Substitutions in a nanobody designed against the Bartonella Killer protein

The target was the Killer protein from Bartonella, with the sequence: MAIVSFKHKGLKLFFETGSHKGIQSAHAKKLANILVILDTISSPEQVTIKSYRLHALTGDLKGYWSMRVSANWRVTFRFIGTDIELVDYQDYH

The starting nanobody, numbered sequentially along its chain, was: DVQLQASGGGSVQAGGSLRLSCVASQNISSFFVMGWYRQVPGSQRERVALIFDGKPQYAGSVEGRFTISRDNAKNSIYLQMNNLKPEDSAVYYCRAASDGFYWGQGTQVTVSS

This is the structural model for those sequences.
């Protein structure tokens, strides 16, 4: 029940220090909420807020999940047991 | 401007107790998360305890020995640490989240065998 790794260095820095250097400042509040959720849940059904649009990914990202940051931006991740790994933050335009 | 001031660290023998305090510069009801992390030199900071969605959560290594609490009137959170062990020795930091992530200054806890 914790984030054990990040793919995105700027998001890791934000989570560890609060620095906006590698993220969009307009996303900071939403990213903070998403990251705390990911650091505390053990399964996808614990994400109950519909506006995050949590859903499983397919194709090359099969086994990953996506949560909405903004119209074009997503946080993606996968479970390893009850922990979260490979947290990423990316533009899906 | 968010400031968090941690205090209450010190030296104790194993089996002893300490109570850490963290005072916020703004009303703590504005944070959706507050908690305690600790760091041993050369290691990453690790989560010790936090209050999220009104519920306390603990690292497995401290569950049953540490208790996190909050006092809105004093704008503070606390960590009661009982039955302390040498492996609990670290710098302890309070943390809060609202429109970002914020850290307090560390307070040293040293537990001797």
């Amino acid at each position: 029940m914790a984030i054990v790794s990040f793919k995105h260095k700027g998001l890791k820095l934000f989570f560890e220090t609060g620095s906006h250097k590698g993220i969009q400042s307009a996303h900071a509040k939403k990213l903070a909420n998403i990251l705390v959720i990911l650091d505390t849940i053990s399964s996808p059904e614990q994400v109950t807020i519909k506006s995050y649009r949590l859903h499983a990914l397919t194709g090359d990202l099969k086994g990953y999940w996506s949560m909405r940051v903004s119209a074009n931006w997503r946080v993606t991740f996968r479970f390893i047991g009850t922990d979260i790994e490979l947290v990423d933050y990316q533009d899906y335009h | 401007d968010v400031q968090l001031q941690a205090s209450g660290g010190g030296s104790v023998q194993a089996g002893g107790s300490l109570r850490l305090s963290c005072v916020a510069s703004q009303n703590i009801s504005s944070f959706f998360v507050m908690g305690w992390y600790r760091q041993v030199p050369g290691s990453q900071r690790e989560r010790v305890a936090l209050i999220f969605d009104g519920k306390p959560q603990y690292a497995g290594s401290v569950e049953g020995r540490f208790t996190i609490s909050r006092d809105n009137a004093k704008n503070s959170i606390y960590l009661q640490m009982n039955n302390l062990k040498p492996e609990d020795s670290a710098v302890y930091y309070c943390r809060a989240a609202s429109d970002g992530f914020y850290w307090g200054q560390g307070t040293q806890v040293t537990v001797s065998s």

All structures and effects on binding described here were computed, and none was measured in an experiment.

F32->Y, in CDR1 of the binder, lowered predicted affinity. The phenylalanine had rested against A32, N33 and V36 on a target helix, whereas the tyrosine variant could not be placed on the target with confidence. Tyrosine lengthens the ring by a hydroxyl, which may have lacked room or a hydrogen-bonding partner, although there was no reliable structure to check this against. The starting design remained the current lead.

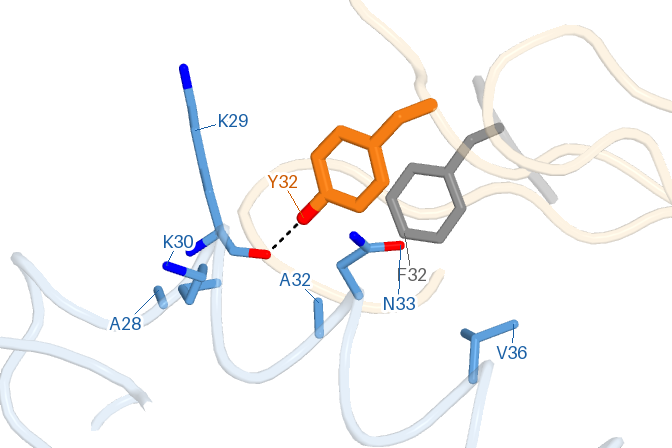
F32->Y near target A32, N33 and V36, with the old side chain in gray, the new one in orange and target residues in blue. Throughout, dashed lines are the polar contacts of just the one model drawn; the text counts only contacts that most of the models share.

V33->Y + D99->N, in CDR1 and CDR3 respectively, raised predicted affinity sharply. Binder Y33 lay against target V36, as the valine had. D99 had only grazed target A28 and K29, and N99 stayed similarly peripheral while also brushing H20. Elsewhere, binder L50 replaced Q57 as a contact for target T40. The larger ring may have covered the hydrophobic V36 more fully, and the aspartate's charge was apparently dispensable despite the nearby lysine. Because the substitutions came together, neither could be credited alone. Both were carried forward in the new lead.

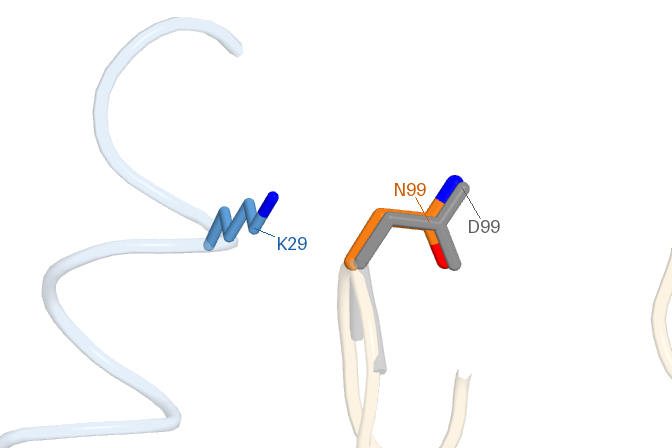
The D99->N substitution, shown with target K29.

A97->W in CDR3 was predicted to be severely damaging. The alanine had made only glancing contact with target V36, and with tryptophan in its place no dependable binding arrangement emerged. A light contact does not necessarily mean there is space to fill. The small methyl group probably suited a confined spot where a bulky indole would displace either the target helix or neighboring binder side chains. A97 was retained.

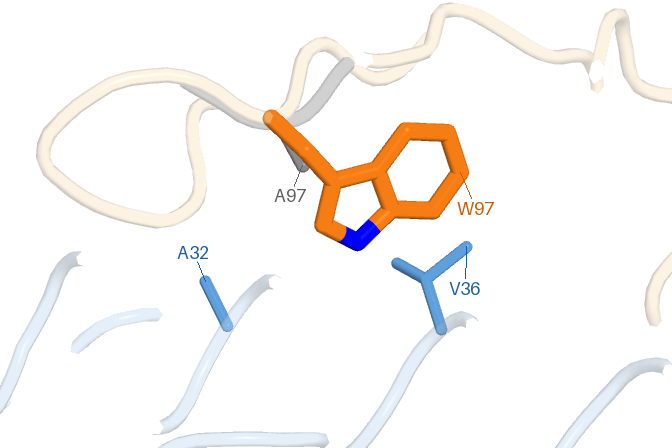
A97->W alongside target A32 and V36.

The variant carrying R95->L, at the base of CDR3, ranked far below the current lead. The arginine had lain against target F15 and donated a hydrogen bond to its backbone, while leucine made no consistent contact with the target. Other binder residues picked up interactions: Y37 hydrogen-bonded to target D39, and W103 hydrogen-bonded to the F15 backbone and leaned against E16. These evidently did not compensate. Leucine is shorter than arginine and has no side-chain donor, so the result suggested that reach and hydrogen bonding mattered here. The substitution was dropped.

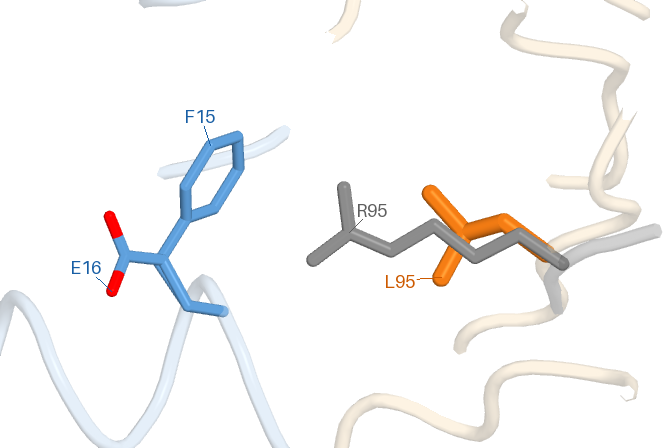
R95->L with target F15 and E16.

F32->V in CDR1 was predicted to be tolerated, ranking about level with the current lead. Valine kept the contact with target V36 but gave up those the phenylalanine had made with A32 and N33. The ring's wider coverage of the helix therefore seemed to contribute little. Set beside the tyrosine result, this suggested that the position accepted a smaller side chain more readily than a longer one. With no gain from the change, the lead kept F32.

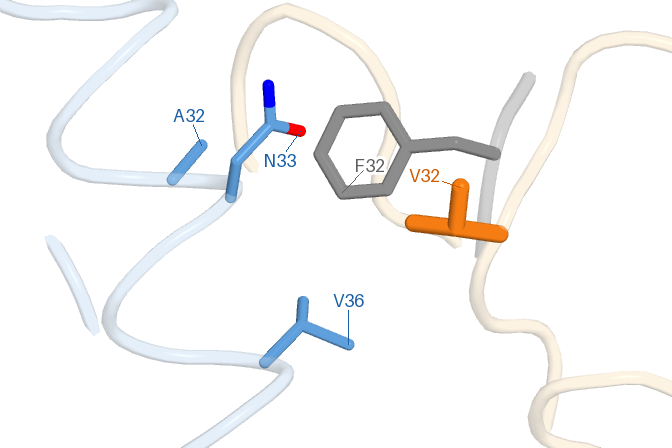
F32->V beside target A32, N33 and V36.

Predicted affinity fell steeply with G100->E in CDR3. The glycine had sat at the fringe of target F14 and A32, and the glutamate instead lay against target H20 and formed a hydrogen bond with it. The new contacts did not explain the loss. Glycine can adopt backbone angles that other residues find costly, so the loop may have needed it to turn, or a charged side chain may have been poorly suited to a spot so near hydrophobic surface. G100 stayed.

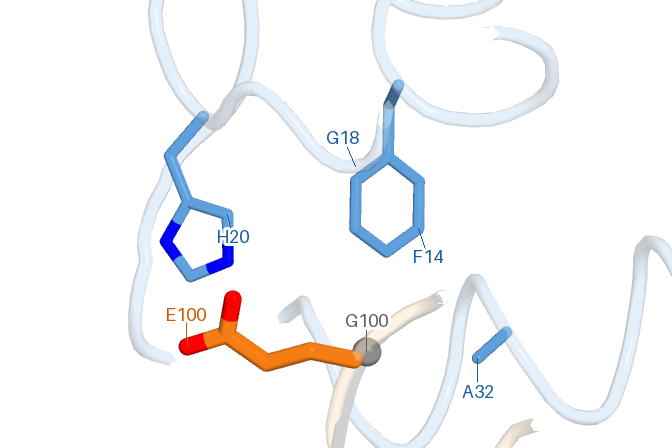
G100->E among target F14, G18, H20 and A32.

A97->D was predicted to destabilize the complex greatly. In place of the alanine's slight contact with target V36, the model offered no trustworthy docking of the variant. Aspartate is much smaller than tryptophan, so bulk was unlikely to be the only constraint at this CDR3 position. A carboxylate next to a valine would probably shed water without finding a polar partner. Both results fitted a preference for a small, nonpolar residue, and the alanine was kept.

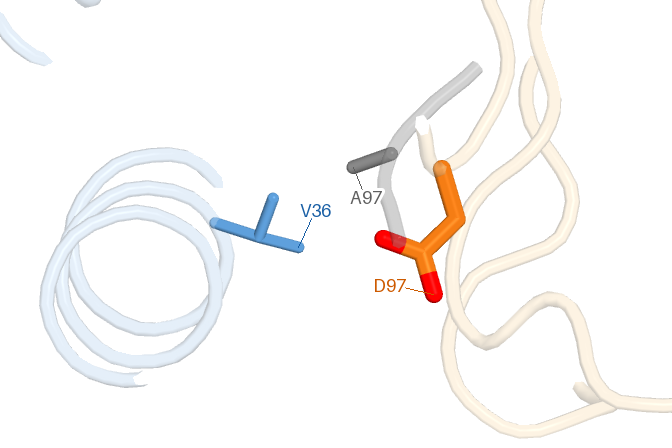
A97->D near target V36, with the variant laid onto the earlier design's pose.

S29->D in CDR1 was expected to enhance affinity. Neither the serine nor the aspartate made any persistent contact with the target, so the contacts gave no account of the gain. An effect on the shape of CDR1 was possible, as was a longer-range attraction to lysines on the target, but both were conjecture. The variant became the current lead.

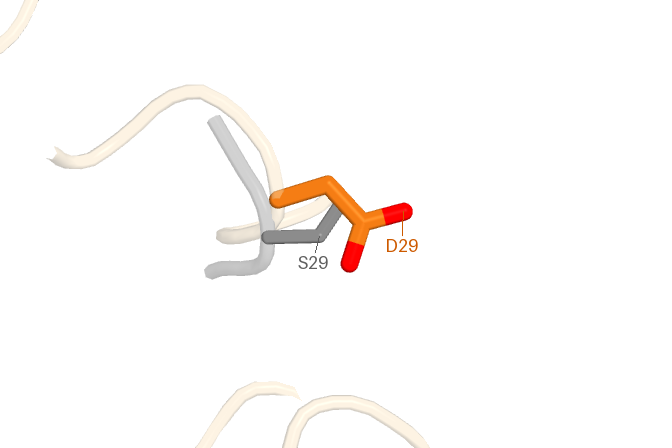
S29->D on the binder, with no target residue close enough to be drawn.

With S98->T in CDR3, the design ranked higher than the current lead. Serine had skimmed target K29 and A32, and threonine remained only marginally in contact with K29, so no new interaction accounted for the improvement. Threonine keeps the hydroxyl and adds a branching methyl group that restricts the backbone, which may have steadied the loop. T98 was carried forward alongside D29, Y33 and N99.

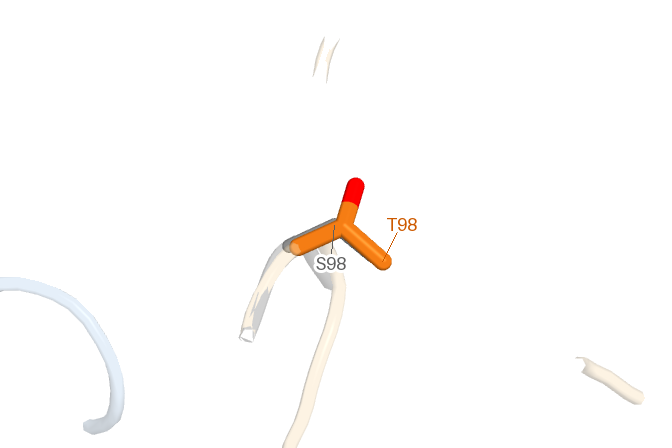
S98->T on the binder, with no target residue near enough to appear.

F52->I in CDR2 caused a large drop in predicted affinity. The phenylalanine had spanned target V36, I37 and T40, and isoleucine kept V36 and T40 but lost I37. The surroundings changed too. Binder F32 moved from target A32 and V36 to I37 and I49, binder L50 lost its contact with T40, and N99 gained a backbone hydrogen bond to target H20. Hydrophobicity alone thus appeared insufficient at position 52. The broad, flat ring probably covered this stretch of helix in a way that also kept its neighbors seated. The lead retained F52.

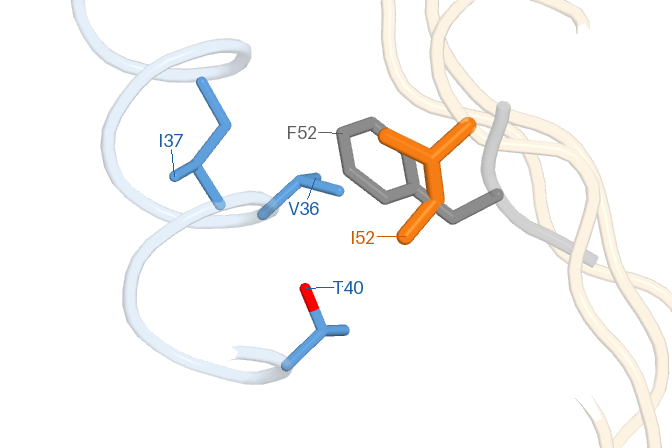
F52->I against target V36, I37 and T40.

F101->Y in CDR3 was expected to reduce affinity drastically. The phenylalanine had nestled among target F14, F15, A32, L35 and V36, a hydrophobic patch formed by two helical segments. The tyrosine variant yielded no convincing model of the complex. Since the only difference was a hydroxyl at the tip of the ring, the likely inference was a close, nonpolar fit with little allowance for extra length or polarity. The variant was set aside.

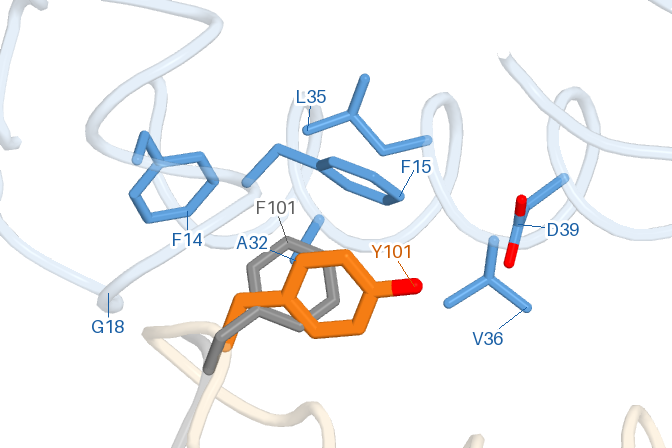
F101->Y with surrounding target residues, including F14, F15, A32, L35 and V36.

R95->F at the base of CDR3 ranked much lower than the current lead. The arginine's hydrogen bond to the backbone of target F15 was not possible with phenylalanine, and the position of the binder on the target became uncertain. An aromatic ring might seem a natural partner for F15, but it offers nothing to a backbone carbonyl. As with leucine, a nonpolar side chain appeared unable to stand in for the long donor, and R95 was kept.

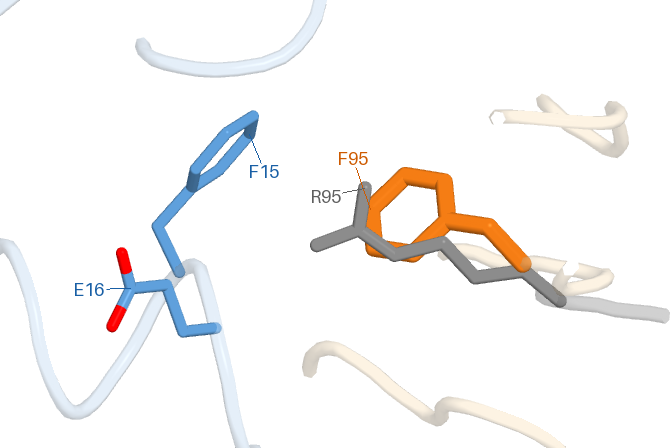
R95->F next to target F15 and E16.

Y33->K in CDR1 was predicted to be highly damaging. Lysine still touched target V36, as the tyrosine had, and it added a salt bridge to target D39, while binder L50 lost its contact with T40. The salt bridge may have been worth little because framework residue R47 of the binder already paired with D39 in the lead. A thin, flexible, charged chain was probably also a poorer cover for V36 than a ring. This supported keeping tyrosine, though it did not show how much of the earlier paired gain was due to it.

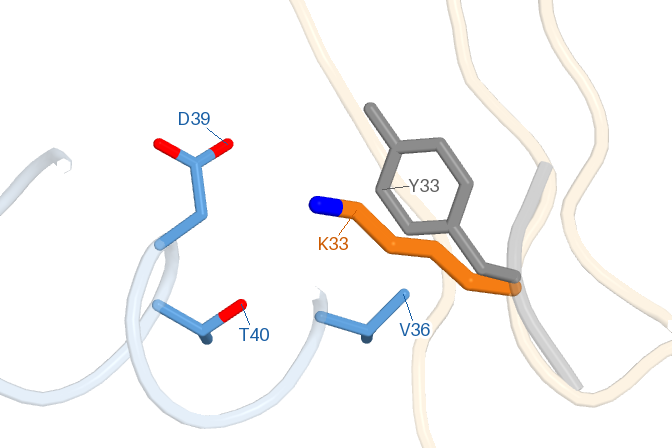
Y33->K with target V36, D39 and T40.

R95->I + F101->H, both in CDR3, was predicted to destabilize the complex severely. In the lead, R95 had hydrogen-bonded to the target F15 backbone and F101 had filled the patch of F14, F15, A32, L35 and V36. The variant could not be modelled on the target with any assurance. Isoleucine removed the donor, and histidine put a smaller, more polar ring in a hydrophobic site. Either could have been enough, and their shares of the loss could not be separated. Neither was adopted.

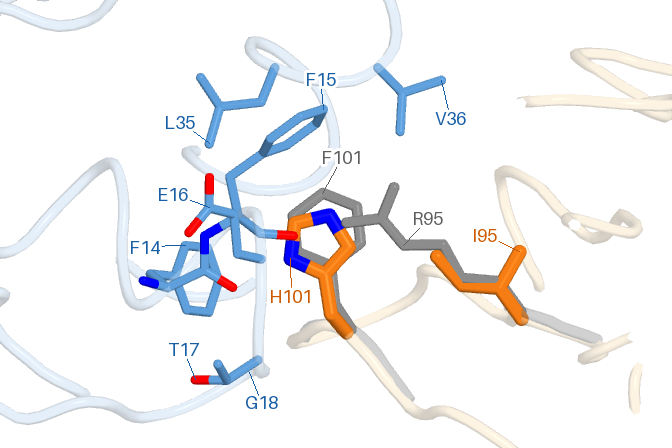
R95->I + F101->H near target F14, F15, E16, L35 and V36, with the variant superimposed on the earlier design's pose.

Predicted affinity fell by a wide margin with F101->I. Whereas phenylalanine had reached target F14 and F15 on one side and A32, L35 and V36 on the other, isoleucine left the binding geometry unresolved. This substitution added no polarity, so it pointed to a requirement for size and shape as well. A shorter side chain that branches near the backbone probably could not fill the space occupied by the flat ring. F101 remained in the lead.

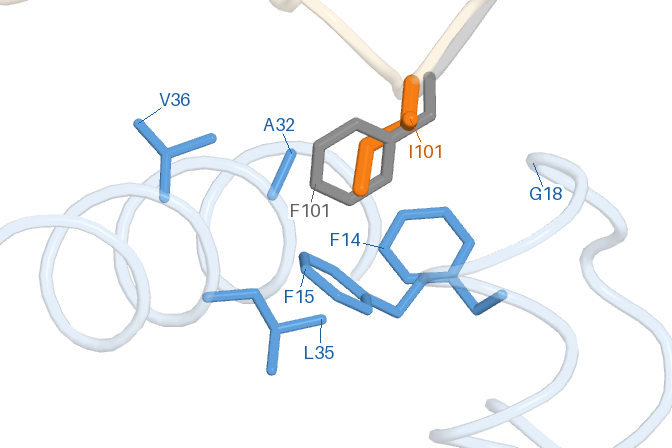
F101->I amid target F14, F15, A32, L35 and V36.

The CDR3 combination T98->R + F101->L was expected to reduce affinity greatly. R98, like the threonine, only brushed target K29. L101 kept contact with target F14, F15 and A32 but no longer reached L35 or V36. Binder F32 also lost target A32, while Y33 gained a contact with T40. Incomplete filling of the hydrophobic patch would agree with the other results at position 101, but an arginine near a target lysine could also have been unfavorable, and this variant did not distinguish the two. Both substitutions were discarded.

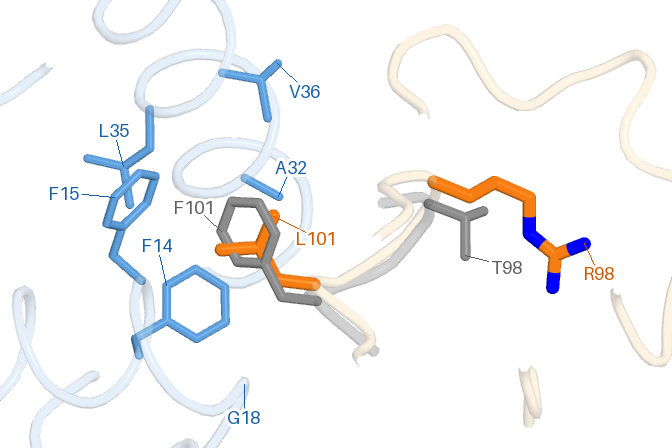
T98->R + F101->L, shown with target residues including F14, F15, A32, L35 and V36.

F32->Q in CDR1 left predicted affinity essentially unchanged. The phenylalanine's contacts with target A32, N33 and V36 disappeared, and glutamine made no lasting ones of its own. Meanwhile, binder Y33 gained a hydrogen bond to target D39 and a contact with T40, and N99 settled against target K29, which may have offset the loss. Together with valine, this indicated that position 32 needed neither an aromatic nor a hydrophobic residue. The tyrosine penalty therefore probably reflected its long, rigid shape more than its polarity. The current lead was unchanged.

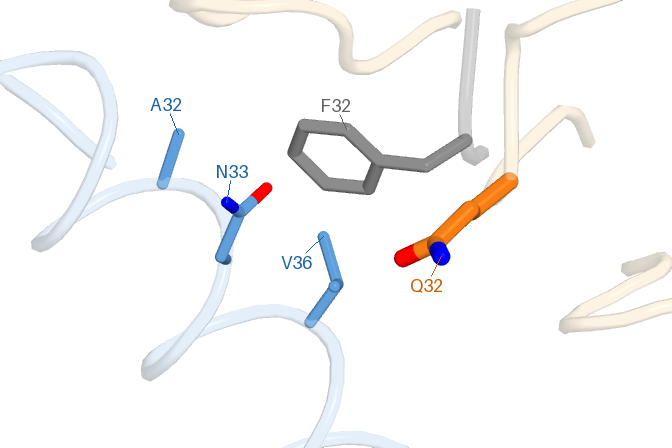
F32->Q beside target A32, N33 and V36.

The best design overall carried S29->D + V33->Y + S98->T + D99->N. It ranked far higher than the starting nanobody, and its interface was predicted with confidence. Its sequence was: DVQLQASGGGSVQAGGSLRLSCVASQNIDSFFYMGWYRQVPGSQRERVALIFDGKPQYAGSVEGRFTISRDNAKNSIYLQMNNLKPEDSAVYYCRAATNGFYWGQGTQVTVSS

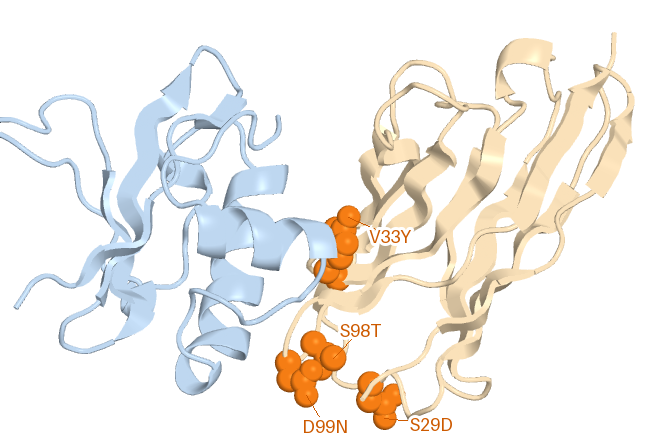
The whole final complex, with the target in pale blue, the binder in pale orange and the side chains that differ from the start as orange spheres.

For this target, the predictions favored a binder that covered the hydrophobic face around V36 with well-fitted aromatic rings. Binder F101 occupied the patch of target F14, F15, A32, L35 and V36, and every variant that replaced it ranked far lower. F52 covered target V36, I37 and T40, with Y33 also against V36 and L50 against T40. Around this core, the favored polar anchor was the long donor side chain of binder R95, directed at the target F15 backbone. Framework R47 formed a salt bridge with target D39 and hydrogen bonds to the backbone of M1 and D39, and W103 hydrogen-bonded to the E16 backbone, though neither binder position was varied.

In CDR3, the predictions favored keeping the small A97 and G100. Position 32 was more permissive, accepting phenylalanine, valine or glutamine but not tyrosine. D29 and T98 were predicted to be advantageous for reasons the contacts did not reveal, and N99 was supported only in combination with Y33. The changes to avoid were bulk or charge at 97, a nonpolar residue at 95, an aliphatic replacement for the ring at 52 or 101, and a hydroxyl on the ring at 101. Lysine at 33 and glutamate at 100 were also strongly disfavored, even though each made a new polar bond to the target.